# Reading the interface between a nanobody and a BrnT family toxin

The target, a bacterial BrnT family toxin: MDIDFDPVKNAANIARRGLDFADAALMWREGPVVEIEDDRSDYGELRMIAVGRVRGRVCVAVYTDRGPVRRIISFRKANRREINAYQAWAAQQE

The starting nanobody (VHH), 126 residues: QVQLVESGGGLVQAGDSLRLSCAASGRNFSTRSMGWFRQALGKEREFVAVIAAPRGRTYYTDSVKGRFTISRDNAKNTVYLQMNSLKPEDTAVYYCARVKIIYLNGNPIEVIPDYWGQGTQVTVSS

Numbering runs sequentially along each chain, without an antibody scheme. The site centred on an acidic strand of the target, Val34 to Glu37, with the neighbouring loops, Met48 and the helix bearing Trp89 and Gln93. The binder's CDR3 lay along the strand, CDR1 met target Asp42 and Glu45, and CDR2 rested on target Leu46.

All structures and outcomes here were predicted computationally, and none was tested in the lab. Each variant was built on the incumbent, the best design up to that point, and compared with it.

## 1. L104P + D114F

This CDR3 pair ranked far worse than the starting design. Binder Leu104 had rested on target Gln93, while binder Asp114 sat near the similarly charged target Asp39. The variant had no reliable pose to inspect. Proline may have distorted the loop between Tyr103 and Asn105, both backbone partners of the target, but either substitution could be responsible.

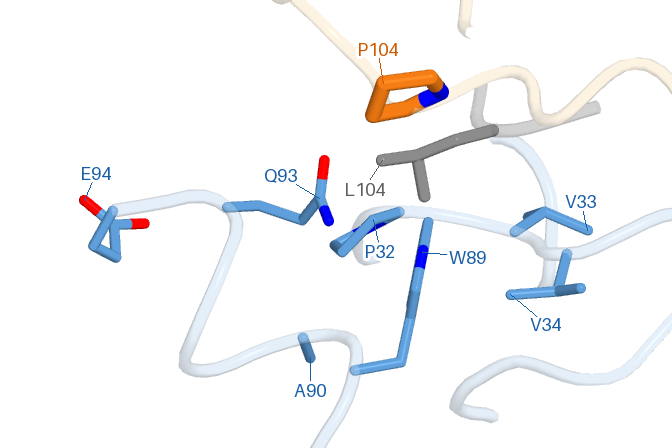
L104P near target Val33, Trp89 and Gln93, with the old side chain gray, the new one orange and target residues blue. Only one of the repeated predictions is pictured each time, with dashes for its possible hydrogen bonds; the description keeps to bonds found in a majority of the models.

## 2. T31A + P54V + K100N

The ranking hardly moved with these substitutions, one in each CDR. Binder Ala31 lost threonine's contact with target Glu45, and Asn100 kept target Ile36 but gave up lysine's salt bridge to Asp39. Meanwhile, binder Val54 reached target Met48 as well as Leu46, and binder Ala53 settled on Leu46. The added hydrophobic contact may have offset the losses.

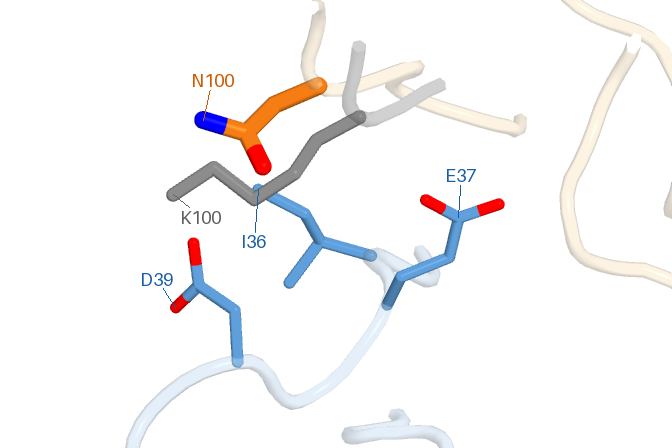
K100N beside target Ile36, Glu37 and Asp39.

## 3. N28T + P108L

This variant ranked level with the incumbent. In CDR1, threonine preserved asparagine's hydrogen bond to target Asp42 and also lay against that residue, as a small hydroxyl-bearing side chain can. Binder position 108, in CDR3, had no lasting target contact as proline or leucine.

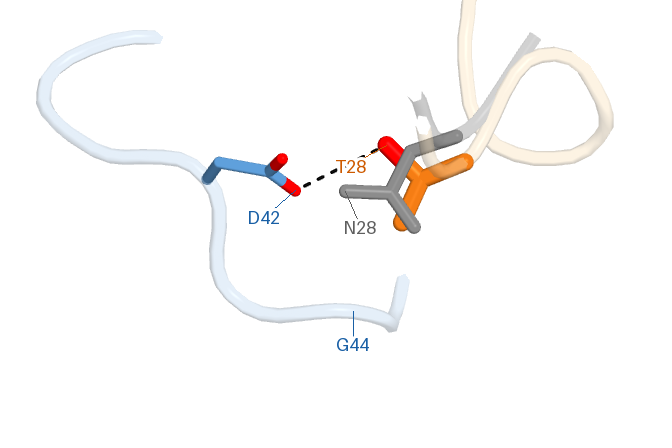
N28T with target Asp42 and Gly44.

## 4. R32S + L104H

Together these ranked far worse, and the complex could not be modelled with confidence. In CDR1, Arg32 had only brushed target Asp38, Asp39 and Ser41, though its charge may have suited that acidic loop. Histidine put a polar ring where binder Leu104 had met target Gln93. The two effects could not be separated.

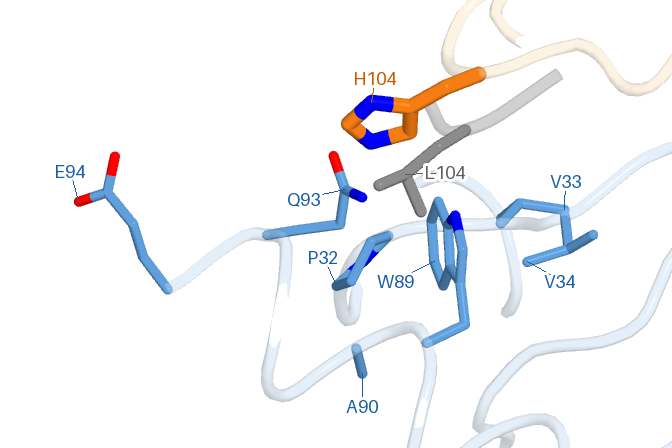
L104H amid target Pro32, Trp89, Ala90 and Gln93.

## 5. T31R + R55Y

These left the ranking about the same. Binder Arg31 kept the contact with target Glu45, added Gly44 and formed a salt bridge with Asp42. In CDR2, Tyr55 hydrogen-bonded to target Asp65, where arginine had merely grazed Gly67. The new polar bonds may have done little more than replace bonds to water.

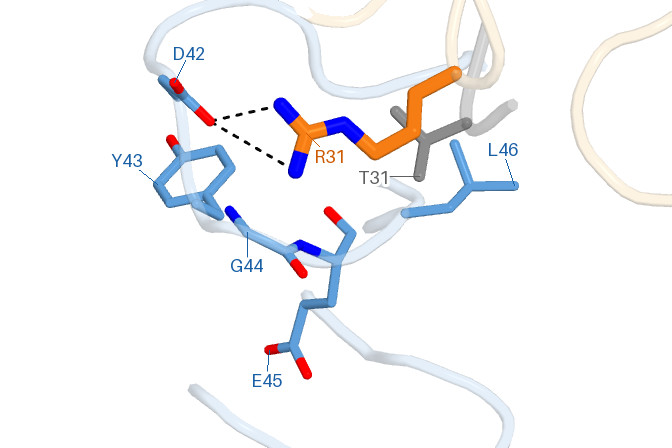
T31R by target Asp42, Gly44 and Glu45.

## 6. R32Y + Y103K

The pair ranked worse. Binder Lys103 retained the backbone hydrogen bond to target Glu35 but lost tyrosine's packing against Glu35 and Met48. Binder Tyr32 only skimmed target Asp42. Losing the ring at 103 or the charge at 32 could have contributed.

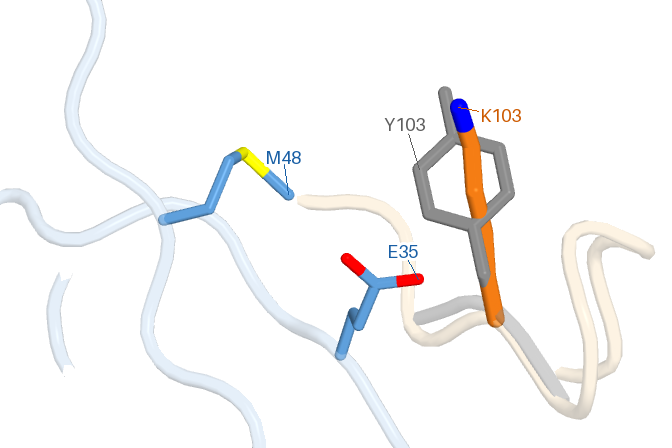
Y103K next to target Glu35 and Met48.

## 7. N28K + I101F

A worse ranking followed these substitutions. Binder Lys28 lay against target Asp42 without asparagine's hydrogen bond, and formed no salt bridge in its place. In CDR3, Phe101 made the same faint contact with target Glu35 to Glu37 as isoleucine had, so its extra bulk bought no visible packing.

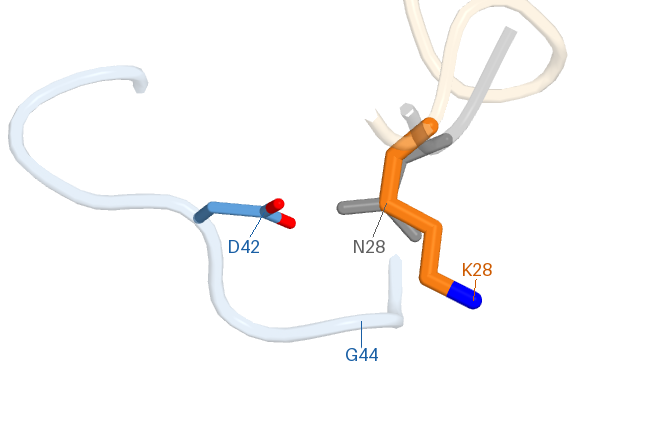
N28K facing target Asp42 and Gly44.

## 8. T31Y + Y103H

This combination ranked neither better nor worse. Binder Tyr31 spread across target Gly44, Glu45 and Leu46, and binder Ile101 gained a backbone hydrogen bond to target Glu37. His103 kept its backbone bond to target Glu35 but shed the packing on Glu35 and Met48, so gains and losses plausibly cancelled.

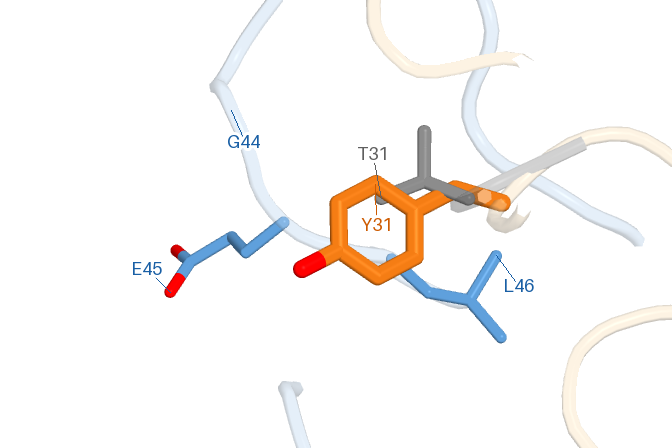
T31Y over target Gly44, Glu45 and Leu46.

## 9. R55S + Y103N

The result ranked alongside the incumbent. Binder Ser55 hydrogen-bonded to target Glu37. Asn103 left target Met48 but kept its backbone pairing with Glu35 and added another bond to that backbone. Elsewhere, binder Thr31 came off target Glu45, and Lys100 stopped packing on Ile36 and Asp39. Tyrosine at 103 thus seemed replaceable, at least with compensating contacts.

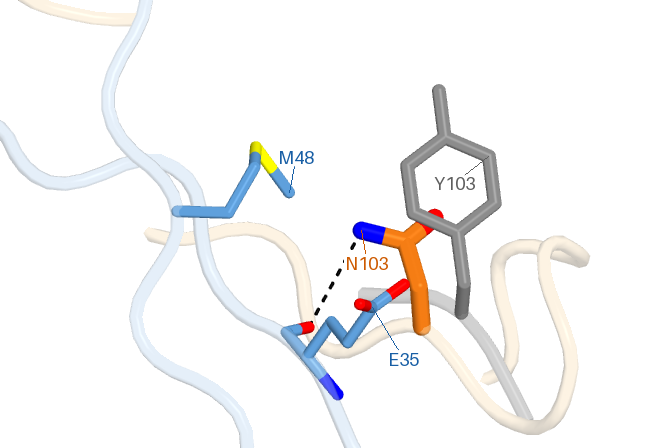
Y103N alongside target Glu35 and Met48.

## 10. N28R + L104V

This variant ranked worse. Binder Arg28 replaced a hydrogen bond to target Asp42 with a salt bridge and also touched Gly44. The shorter Val104 met target Trp89 instead of Gln93, while binder Ile102 lost its own contact with Trp89. That rearrangement against the helix may have outweighed the new ion pair.

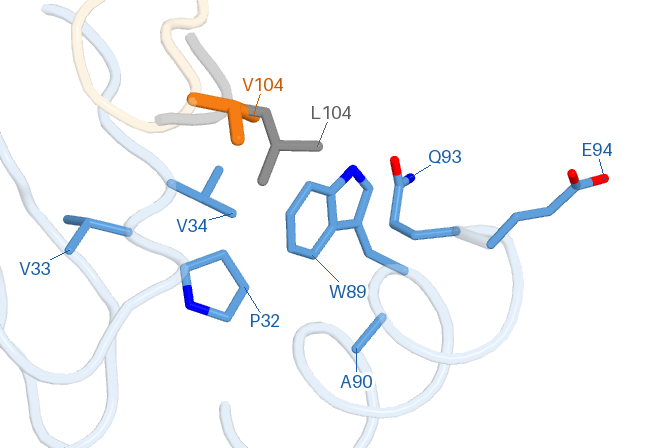
L104V near target Trp89, Ala90 and Gln93.

## 11. T31I + I101V

These ranked better, and both were carried into the new incumbent. Isoleucine at 31 kept threonine's branched shape and its contact with target Glu45, and extended to Leu46. Binder Ala53 also closed on Leu46, and Pro54 reached target Met48. Val101 stayed only lightly in touch with the strand. A fuller hydrophobic cluster around target Leu46 was the likeliest explanation, though neither substitution was tested alone.

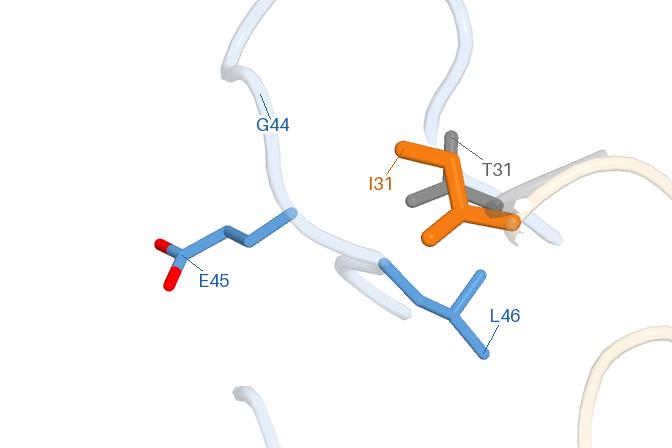
T31I against target Gly44, Glu45 and Leu46.

## 12. I31H + K100L

Against the new incumbent, this pair ranked worse. Binder His31 touched target Gly44 and Glu45 but no longer Leu46. Leu100 lay on target Ile36 and Glu37, giving up lysine's salt bridge to Asp39. Both losses were plausible costs, although variant 2 had absorbed the loss of that salt bridge.

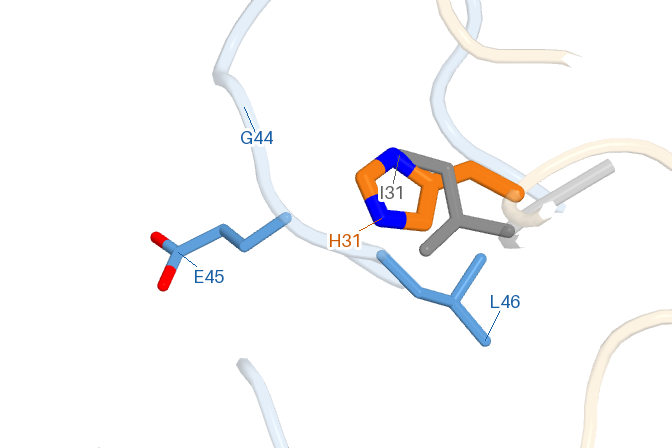
I31H beside target Gly44, Glu45 and Leu46.

## 13. N28T + L104V

The combination ranked worse. This time binder Thr28 made no hydrogen bond and scarcely reached target Asp42, while Val104 kept leucine's contact with target Gln93. Valine had now appeared in two poorer variants, which cast suspicion on it, but both had also altered position 28.

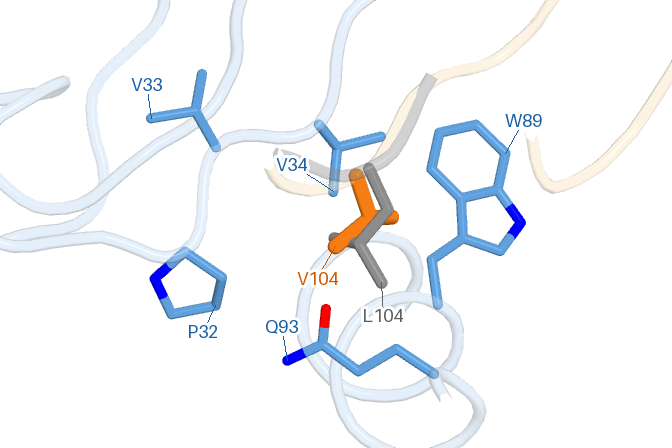
L104V with target Val33, Trp89 and Gln93.

## 14. P54L + V101L + D114Q

This trio ranked better and became the incumbent. Where valine had hardly touched the strand, binder Leu101 packed on target Glu37 and paired with it backbone to backbone. Gln114 turned a like-charge encounter with target Asp39 into a hydrogen bond. Leu54 kept target Leu46 but not Met48, and binder Ile31 gained target Gly44. Longer strand pairing and relief of repulsion could both have helped.

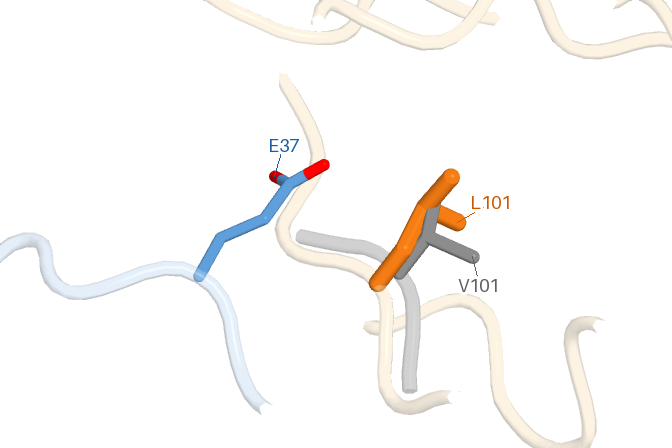
V101L next to target Glu37.

## 15. S33N + I109S

These ranked far worse. In CDR1, Asn33 preserved serine's hydrogen bond to target Glu37. In CDR3, the small, polar Ser109 only grazed target Trp89, whose ring isoleucine had packed against. Binder Leu101 also lost its backbone pairing and packing with Glu37, and Ile31 left target Gly44, suggesting a loosening across the interface.

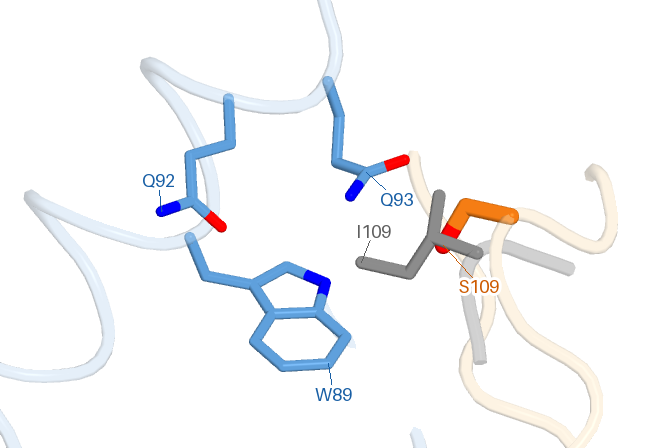
I109S near target Trp89, Gln92 and Gln93.

## 16. R55S + I109V

This variant ranked worse. Serine removed the like-charge approach of binder Arg55 to target Arg70 but found no stable partner. Val109 still met target Trp89, yet binder Leu104 slipped off target Ala90 and Ala53 off Leu46. Since R55S had been tolerated in variant 9, the smaller residue at 109 was the more natural suspect.

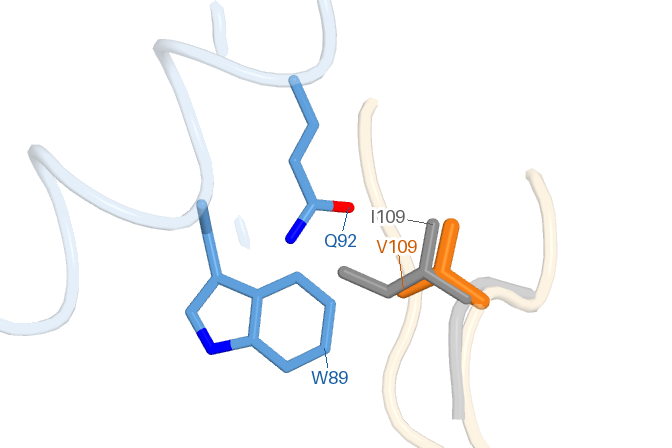
I109V by target Trp89 and Gln92.

## 17. L54W + Y103R + L104Y

With these larger side chains, the design ranked far worse. Binder Trp54 only skimmed target Leu46. Arg103 held target Glu35 but lost tyrosine's contact with Met48 and hydrogen bond to Glu37. Tyr104 added target Pro32, and Ile109 gained Gln93, but binder Leu101 lost its backbone bonds to Glu37 and Lys100 stopped packing on Asp39. The bulk may have pushed CDR3 away from the strand.

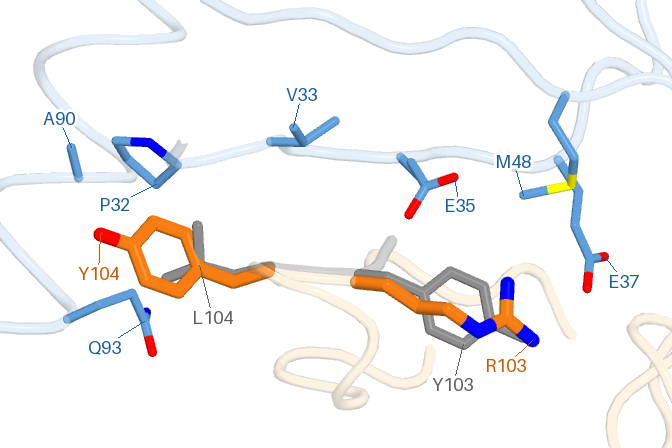
L104Y + Y103R among target Pro32, Glu35, Glu37, Met48, Ala90 and Gln93.

## 18. V99T + P108L

This CDR3 pair ranked better, and the incumbent took on both substitutions. The contacts did not explain why: binder Thr99 brushed target Glu37 just as valine had, and position 108 still had no steady partner. An effect on loop shape was possible, though P108L had brought no gain when paired with N28T in variant 3.

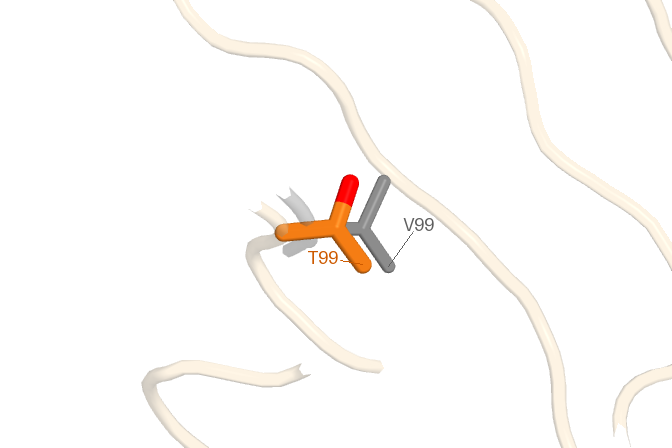
V99T, with no target residue close enough to be drawn.

## 19. R32F + I102Y + I109P

The variant ranked far worse and yielded no trustworthy pose. Binder Arg32 had been hydrogen-bonded to the backbone of target Ser41, a bond phenylalanine's side chain cannot make. Ile102 had bridged target Ile36 and Trp89, with Ile109 also on Trp89. Tyrosine may have crowded that patch, and proline may have bent the loop.

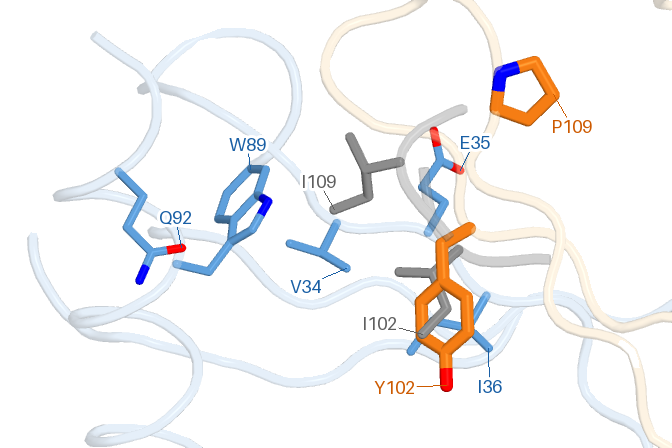
I102Y + I109P around target Val34, Ile36 and Trp89.

## What this target wants from a binder

The best design overall was variant 18, carrying T31I + P54L + V99T + I101L + P108L + D114Q. It ranked far better than the start, with a confidently predicted interface.

Its sequence: QVQLVESGGGLVQAGDSLRLSCAASGRNFSIRSMGWFRQALGKEREFVAVIAALRGRTYYTDSVKGRFTISRDNAKNTVYLQMNSLKPEDTAVYYCARTKLIYLNGNLIEVIPQYWGQGTQVTVSS

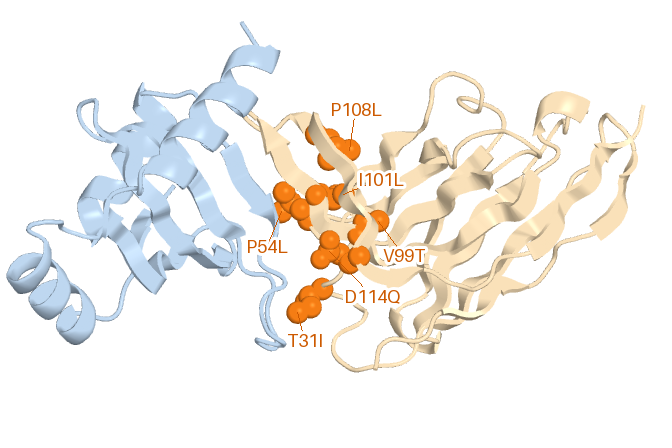
The final complex, with the target pale blue, the binder pale orange and side chains that differ from the start as orange spheres.

The predictions favored a CDR3 paired along the target's strand, with binder Leu101, Tyr103 and Asn105 making backbone bonds to target Glu37, Glu35 and Val33. Aliphatic side chains supported it: Ile102 and Ile109 on target Trp89, and Leu104 on Ala90 and Gln93. A second hydrophobic group, binder Ile31, Ala53 and Leu54, gathered on target Leu46.

Near the target's acidic residues, the favored design kept Arg32 and Ser33 as hydrogen-bond donors, retained Lys100 and had neutral glutamine in place of Asp114. Adding arginine at 28 or 31 brought salt bridges but no better ranking.

The predictions argued against replacing binder Arg32, Leu104 or Ile109, and against a positive charge at 103, since every such variant ranked worse. All of those substitutions came with others, so their individual costs remain inferred.